The target, a DNA-binding protein from Gammaproteobacteria: MSVSESISGKYGPLLSLQELAEILHRSPDGLRIALRGEQAYAKKLNSTKVKIGRRIYFSTPAIARLISDEFLGGVVNEAS

The starting binder, a nanobody: EVQLVESGGGLVQAGGSLRLSCVASGIIDDDTRLAWYRQPPGNERDWVATIIDDITLYADSVKGRFTVSRDNAKNTLYLQMNSLEPEDTATYYCWDNDRRIWGQGTLVTVSS

The predicted pose of the binder on its target:
């Protein structure tokens, strides 16, 4: 099961800010503040945004891709 | 405060159909992300379908068999389930993302 399939199974194809914060193990307010910055991390996450109506969501496939790339570099620290 | 109430669950044979309803006690608008999830016995809750505005999205396992729809005048979300399989057996929940509320669930049992 891919990272994308695992996230989609639990959250579906679109993530709210709060759902993304859950996935990233961050507080929603902390994530909101971080996304206002100009750091590479913030730019990558902001590039996954999808506006539907007046709401902003994050694309699950795009987030899964970013997590796979960053987890290759940092997953060892989070492994059991 | 808004509450969600699902109905329409029951026992049905494989190949059959059911239509689930989710009635909200408050106003639902086009911008609200509304979704159906299901929890099979002994498993975690899985996403089934989402509707935002006129956009509908489906899990691969139900695509082509299930149809989500909404009637804003009645504050009601629907799930039409056709060609049901035993693997569709679960408690089905509706979800309002903006208010972060779940309904109570309605049990669907599909017998072979």
């Amino acid at each position: 099961m891919s990272v994308s399939e695992s996230i989609s199974g639990k959250y579906g194809p679109l993530l709210s800010l709060q759902e993304l914060a859950e996935i990233l193990h961050r507080s929603p307010d902390g994530l909101r503040i971080a996304l206002r910055g100009e750091q590479a991390y913030a730019k990558k996450l902001n590039s996954t945004k999808v506006k539907i109506g007046r709401r902003i969501y994050f694309s699950t496939p795009a987030i899964a891709r970013l997590i796979s790339d960053e987890f290759l570099g940092g997953v060892v620290n989070e492994a059991s | 405060e808004v509450q969600l109430v699902e109905s329409g669950g029951g026992l049905v044979q494989a190949g059959g159909s059911l239509r689930l309803s989710c009635v909200a006690s408050g106003i639902i608008d086009d911008d609200t992300r509304l979704a159906w999830y299901r929890q099979p016995p002994g498993n975690e809750r899985d996403w089934v379908a989402t509707i935002i505005d006129d956009i509908t999205l489906y899990a691969d396992s139900v695509k082509g068999r299930f149809t989500v729809s909404r009637d804003n005048a009645k504050n009601t979300l629907y799930l039409q389930m056709n060609s049901l399989e035993p693997e569709d057996t679960a408690t089905y929940y509706c979800w309002d993302n903006d208010r972060r509320i779940w309904g109570q669930g309605t049990l669907v049992t599909v017998s072979s």

Both chains are numbered sequentially, without an antibody scheme. The site took in the target's P13–L14 loop, a helix bearing Q18, E19 and E22, and a strand-and-loop segment presenting I52, R54, R55 and Y57. The nanobody met it with all three CDRs and with framework residues, including W47 against the target's G12 and P13. Nothing here was made or measured; all structures and binding effects are predictions.

## Mutant 1

With D29S+R33K+I52V, the target was predicted to be held more tightly. In CDR1, K33 kept the arginine's salt bridge to target E19, hydrogen bond to the L14 backbone and packing on Y57, and added a backbone hydrogen bond to Y57. In CDR2, the smaller V52 still rested on target I52 and Y57. Binder N97 gained a hydrogen bond to target S16, although S29 gave up a salt bridge to target R54. No substitution could be credited alone, and all three were carried forward.

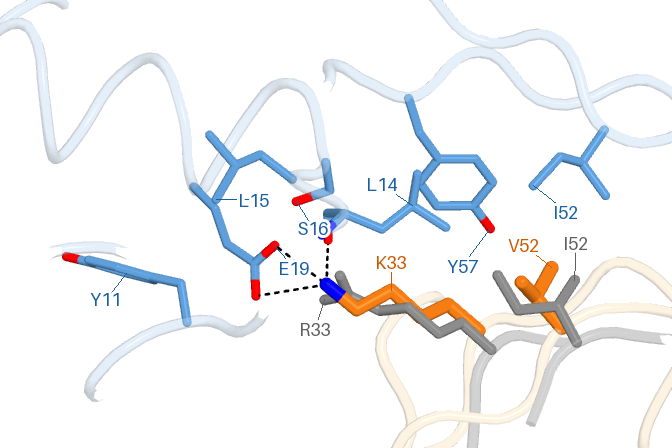
R33K and I52V near target L14, E19, I52 and Y57, with old side chains gray, new ones orange and target residues blue. The close-ups each come from a single predicted structure, whose polar contacts are dashed; the text goes by what most predictions agree on, which may be fewer bonds.

## Mutant 2

The D31E+L57F mutant was expected to bind more avidly than the best design so far. E31 in CDR1 kept the salt bridges to target R54 and R55 and now packed on both, while losing a hydrogen bond to the R54 backbone. F57 in CDR2 covered target P13 and L14, as leucine had. A longer acid and a broader nonpolar face may have filled these sites better. Both were kept.

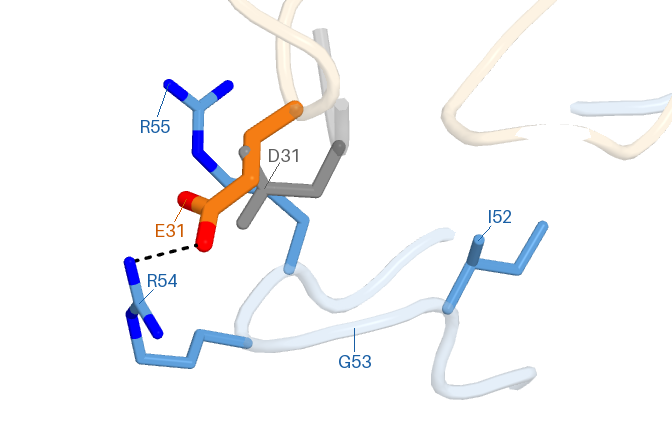
D31E beside target R54 and R55.

## Mutant 3

For E31Q+V52Y+N97Y, predicted binding deteriorated sharply. No reliable complex emerged, so the new contacts were unknown. Glutamine removed the charge facing target R54 and R55, and the tyrosines may have been too bulky against target I52 and S16.

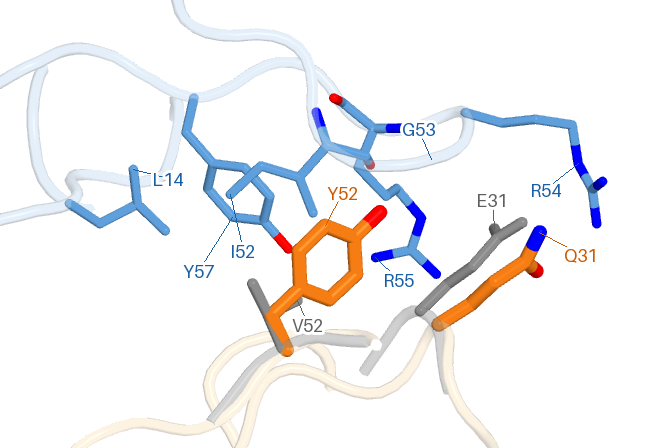
V52Y and E31Q, overlaid on the earlier pose, near target I52, R54, R55 and Y57.

## Mutant 4

Introducing S29D+D53Q+N97P greatly weakened computed binding. P97 in CDR3 lay against target E19 but lost the hydrogen bond to S16, and proline may also have strained the loop. Q53 in CDR2 packed on target I52, while D29 only grazed target R55. Binder E31 lost its salt bridge to that arginine.

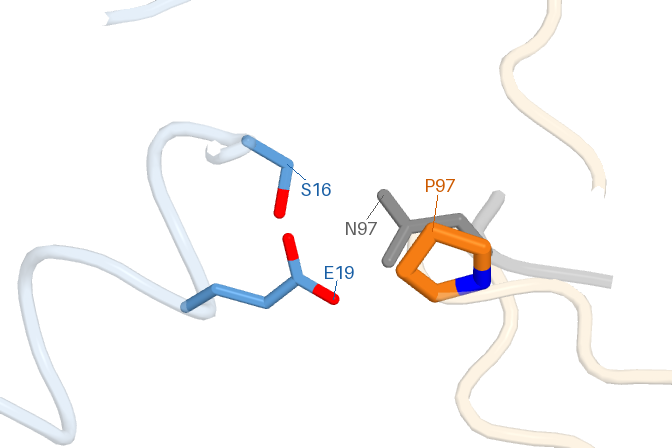
N97P beside target S16 and E19.

## Mutant 5

With D54G+I55K+N97D, the modelled grip on the target tightened. D97 kept the hydrogen bond to target S16, despite bringing a like charge near E19. In CDR2, K55 packed on target I52 as isoleucine had, and position 54 still made no lasting contact. Binder D53 gained a hydrogen bond to the target's G53 backbone, perhaps because the neighboring glycine let the loop settle. This became the best design so far.

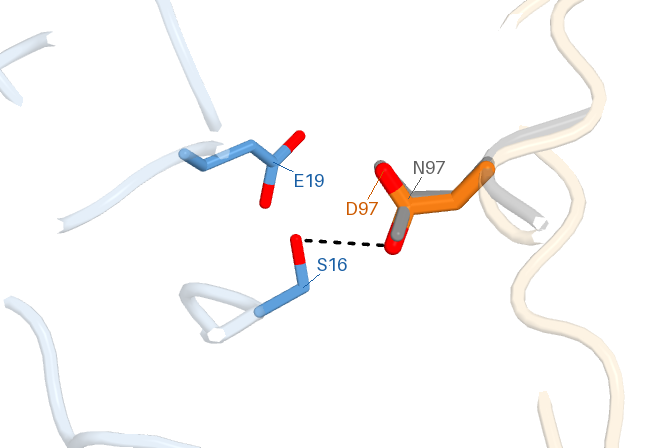
N97D beside target S16 and E19.

## Mutant 6

The E31S+T32Q+K33R mutant was predicted to bind less avidly than the best design so far. S31 hydrogen-bonded to target R55 but could not replace the salt bridges to R54 and R55, a likely cost. Q32 stayed marginal, and R33 reproduced the lysine's contacts. CDR3 lost its hydrogen bonds to target S16 and Q18.

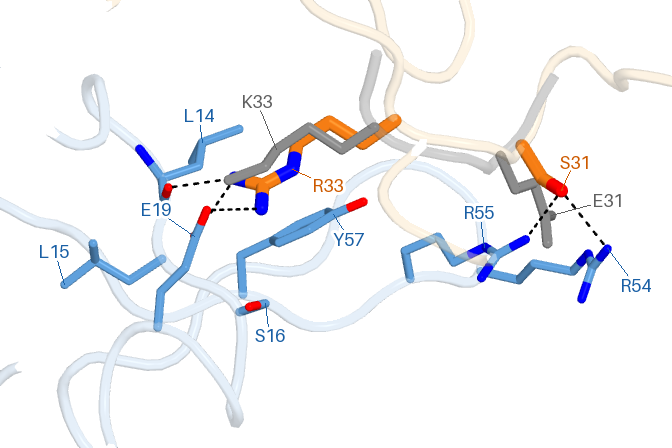
K33R and E31S near target L14, E19, R54 and R55.

## Mutant 7

For E31S+T32S+K33R, computed binding declined. Position 32 again only brushed target R55, S31 offered hydrogen bonding and packing in place of salt bridges, and the same CDR3 bonds disappeared. The repeat pointed toward the shared substitutions without separating them.

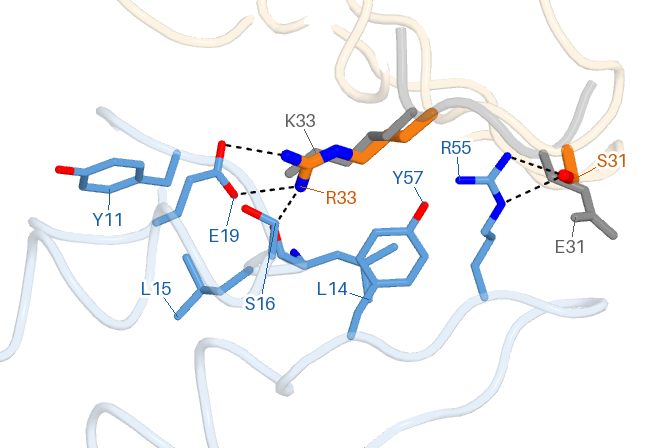
K33R and E31S near target L14, E19, R55 and Y57.

## Mutant 8

Introducing E31R+F57Y+R100G was expected to weaken binding severely. R31 set a positive charge beside target R54, presumably turning attraction into repulsion. In CDR3, G100 gave up the arginine's hydrogen bond and packing with target Q18 and its salt bridge to E22. Binder Y57 still covered target P13 and L14.

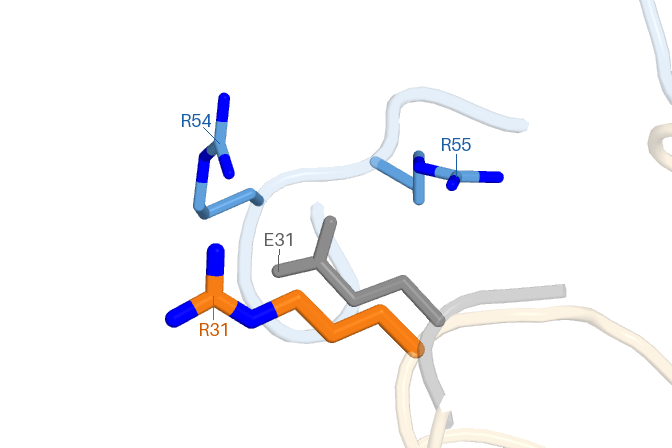
E31R beside target R54 and R55.

## Mutant 9

With E31S+V52F+R100Y, the predicted hold on the target was far weaker, and the binder found no dependable placement. Charged partners for target R54, R55 and E22 had been removed together. As in mutant 3, an aromatic ring at binder position 52 may also have crowded target I52 and Y57.

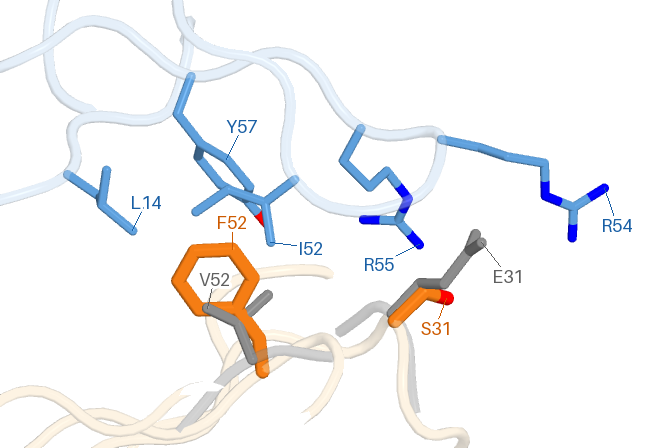
E31S and V52F, overlaid on the earlier pose, near target I52, R54, R55 and Y57.

## Mutant 10

The D53E+F57I+R100Y mutant was computed to bind far less avidly. Y100 packed on target Q18 but lost both the hydrogen bond to it and the salt bridge to E22. E53 lay against target I52 and G53 without the aspartate's hydrogen bond. I57 still touched target P13 and L14, so the visible losses were polar.

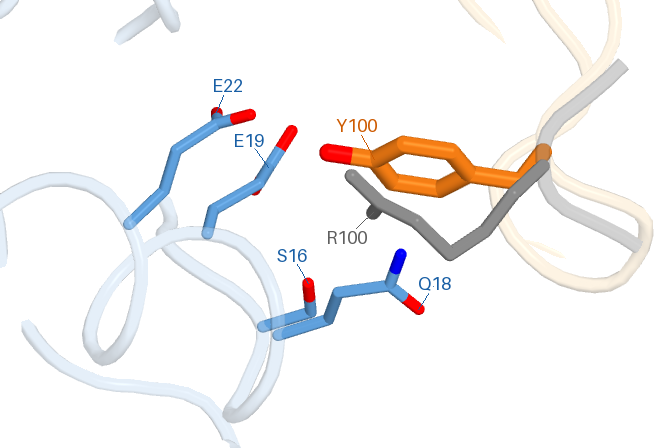
R100Y near target Q18 and E22.

## Mutant 11

For F57K+D97Y+D98S, predicted binding fell steeply, with no trustworthy pose to inspect. Lysine was probably a poor partner for the target's nonpolar P13 and L14. In CDR3, the substitutions removed the aspartates that had bonded to target S16 and R55.

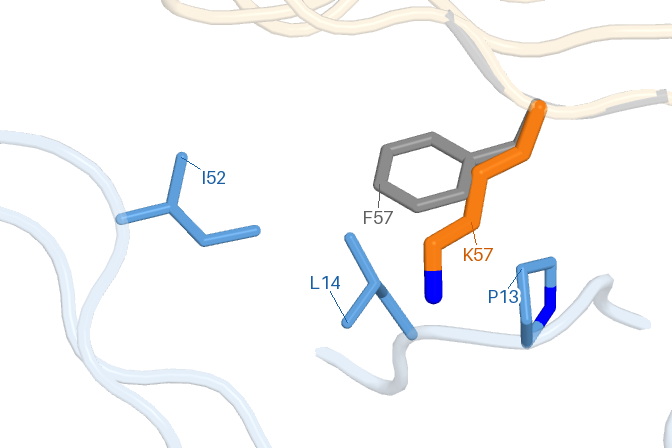
F57K, overlaid on the earlier pose, near target P13 and L14.

## Mutant 12

Introducing K33R+F57W+R100H made modelled binding much weaker. R33 and W57 kept their predecessors' contacts, while H100 retained the hydrogen bond to target Q18 but not the packing or the E22 salt bridge. Binder V52 slipped off target Y57 and binder D97 lost target S16, hinting that the larger residues had shifted the fit.

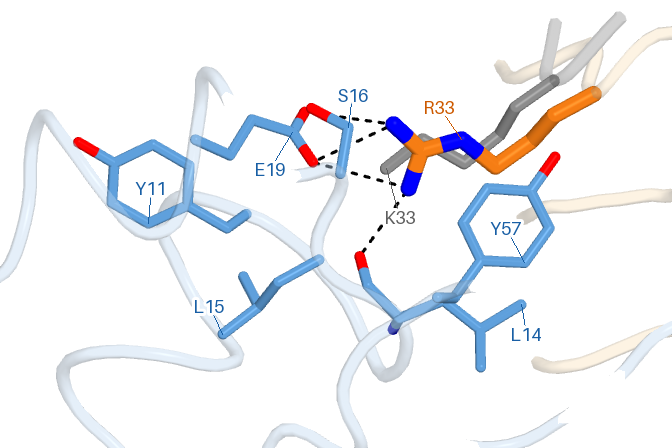
K33R near target L14, E19 and Y57.

## Mutant 13

With W95H+D98W+R100H, the target was expected to be held more weakly. In CDR3, W98 packed on target R55 instead of pairing with its charge, and binder E31 lost its bridge to that arginine too. H100 held target Q18 but not E22, and position 95 remained peripheral. Packing apparently did not repay the lost salt bridges.

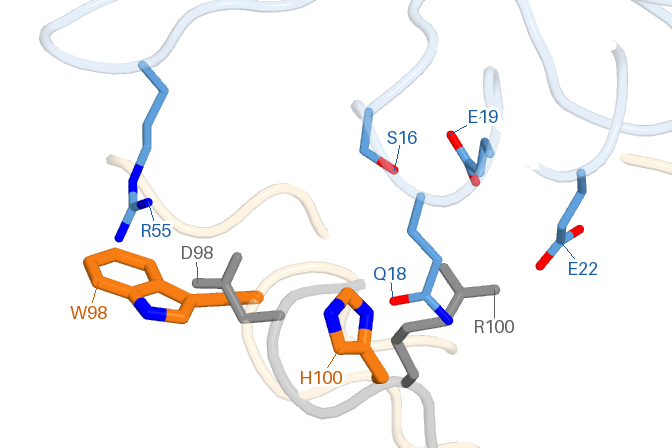
R100H and D98W near target Q18, E22 and R55.

## Mutant 14

The K33Y+D53S+R100H mutant was predicted to bind much less avidly. Y33 packed on target L14 and Y57 but lost the E19 salt bridge and the L14 backbone hydrogen bond, which suggested that this position needed a positively charged donor. S53 lost the bond to target G53, and H100 scarcely reached target Q18.

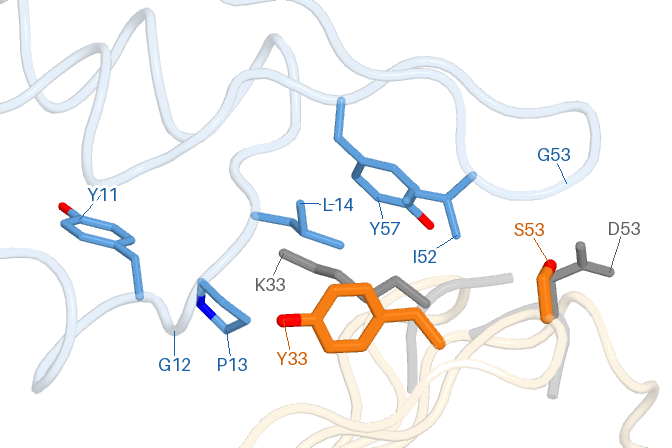
K33Y and D53S near target L14, I52, G53 and Y57.

## Mutant 15

For D53F+D97S+R100N, computed binding dropped sharply, and no convincing complex formed. Phenylalanine could not supply the side-chain bond to target G53, nor asparagine the salt bridge to target E22. Whether S97 could still engage target S16 was unknown.

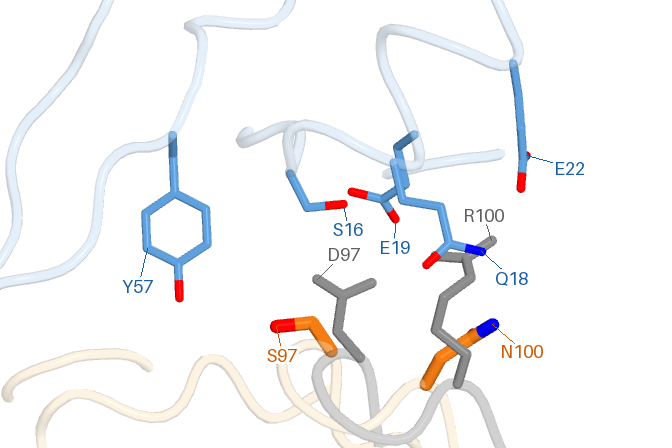
R100N and D97S, overlaid on the earlier pose, near target S16, Q18 and E22.

## Mutant 16

Introducing E31F+D53G+R100P greatly weakened predicted binding. F31 packed on target I52 and G53, abandoning R54 and R55. Binder G53 lost the aspartate's hydrogen bond, and P100 no longer engaged target Q18 or E22. Anchors in all three CDRs had gone at once.

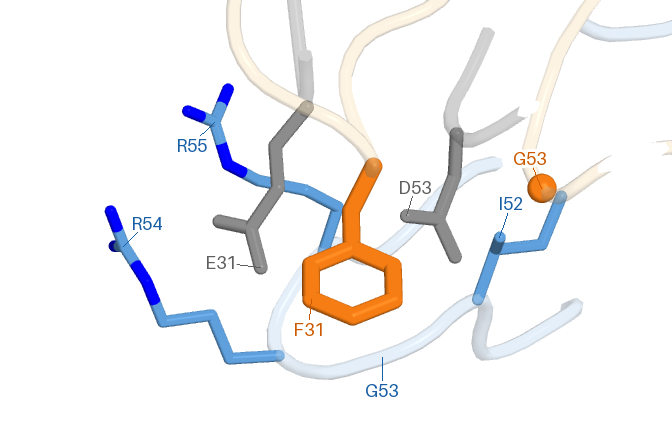
E31F and D53G near target I52, G53, R54 and R55.

## Mutant 17

With E31S+T32L+K33R, the modelled hold on the target was far weaker. S31 hydrogen-bonded to target R54 without salt bridges, R33 matched the lysine's contacts, and binder D97 again lost target S16. L32 made no stable contact, and the contacts did not clearly explain why this fared worse than mutants 6 and 7.

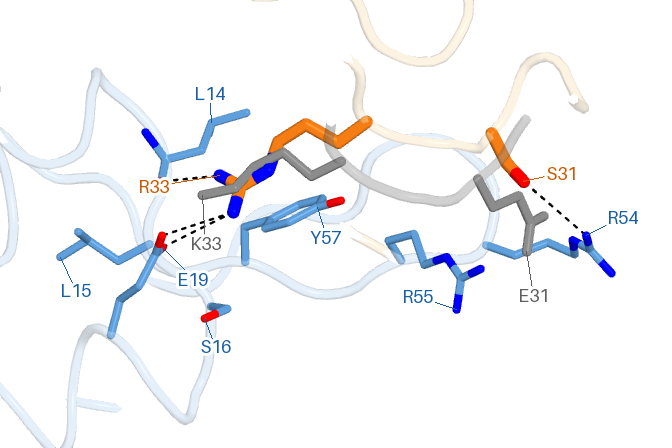
K33R and E31S near target L14, E19, R54 and R55.

## What this target favors

The best design overall was mutant 5, carrying D29S+D31E+R33K+I52V+D54G+I55K+L57F+N97D. It had a confidently modelled interface and was predicted to bind far better than the starting nanobody.

Its sequence: EVQLVESGGGLVQAGGSLRLSCVASGIISDETKLAWYRQPPGNERDWVATIVDGKTFYADSVKGRFTVSRDNAKNTLYLQMNSLEPEDTATYYCWDDDRRIWGQGTLVTVSS

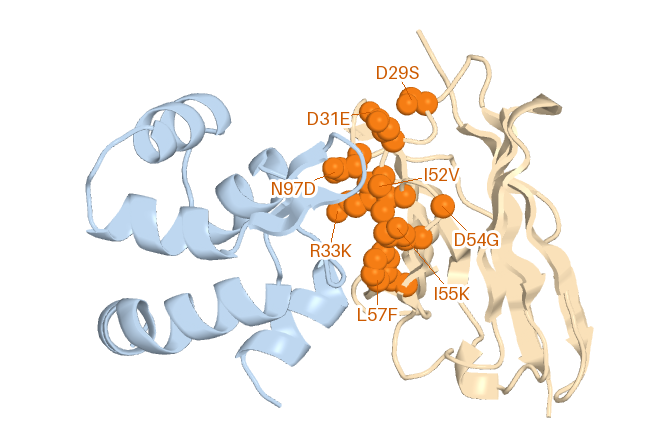
The final complex, with the target pale blue, the binder pale orange and side chains that differ from the start as orange spheres.

Substitutions always came in groups, so preferences at single positions are inferences. The predictions favored matching the target's charges: binder E31 and D98 against its R54–R55 pair, K33 against E19 and the L14 backbone, R100 against Q18 and E22, and framework E44 against K10. They also favored short hydrogen-bonding side chains, with binder D97 at target S16 and binder D53 at the target's G53 backbone.

The nonpolar contacts suited a compact valine at binder position 52, against target I52 and Y57, and phenylalanine at binder position 57, over target P13 and L14. Framework W47, which was never varied, lay along the target's Y11–P13 stretch.

The predictions argued against removing or reversing the negative charge at binder position 31, replacing R100 or D53, putting aromatic rings at 33, 52 or 97, and trading salt bridges for packing alone.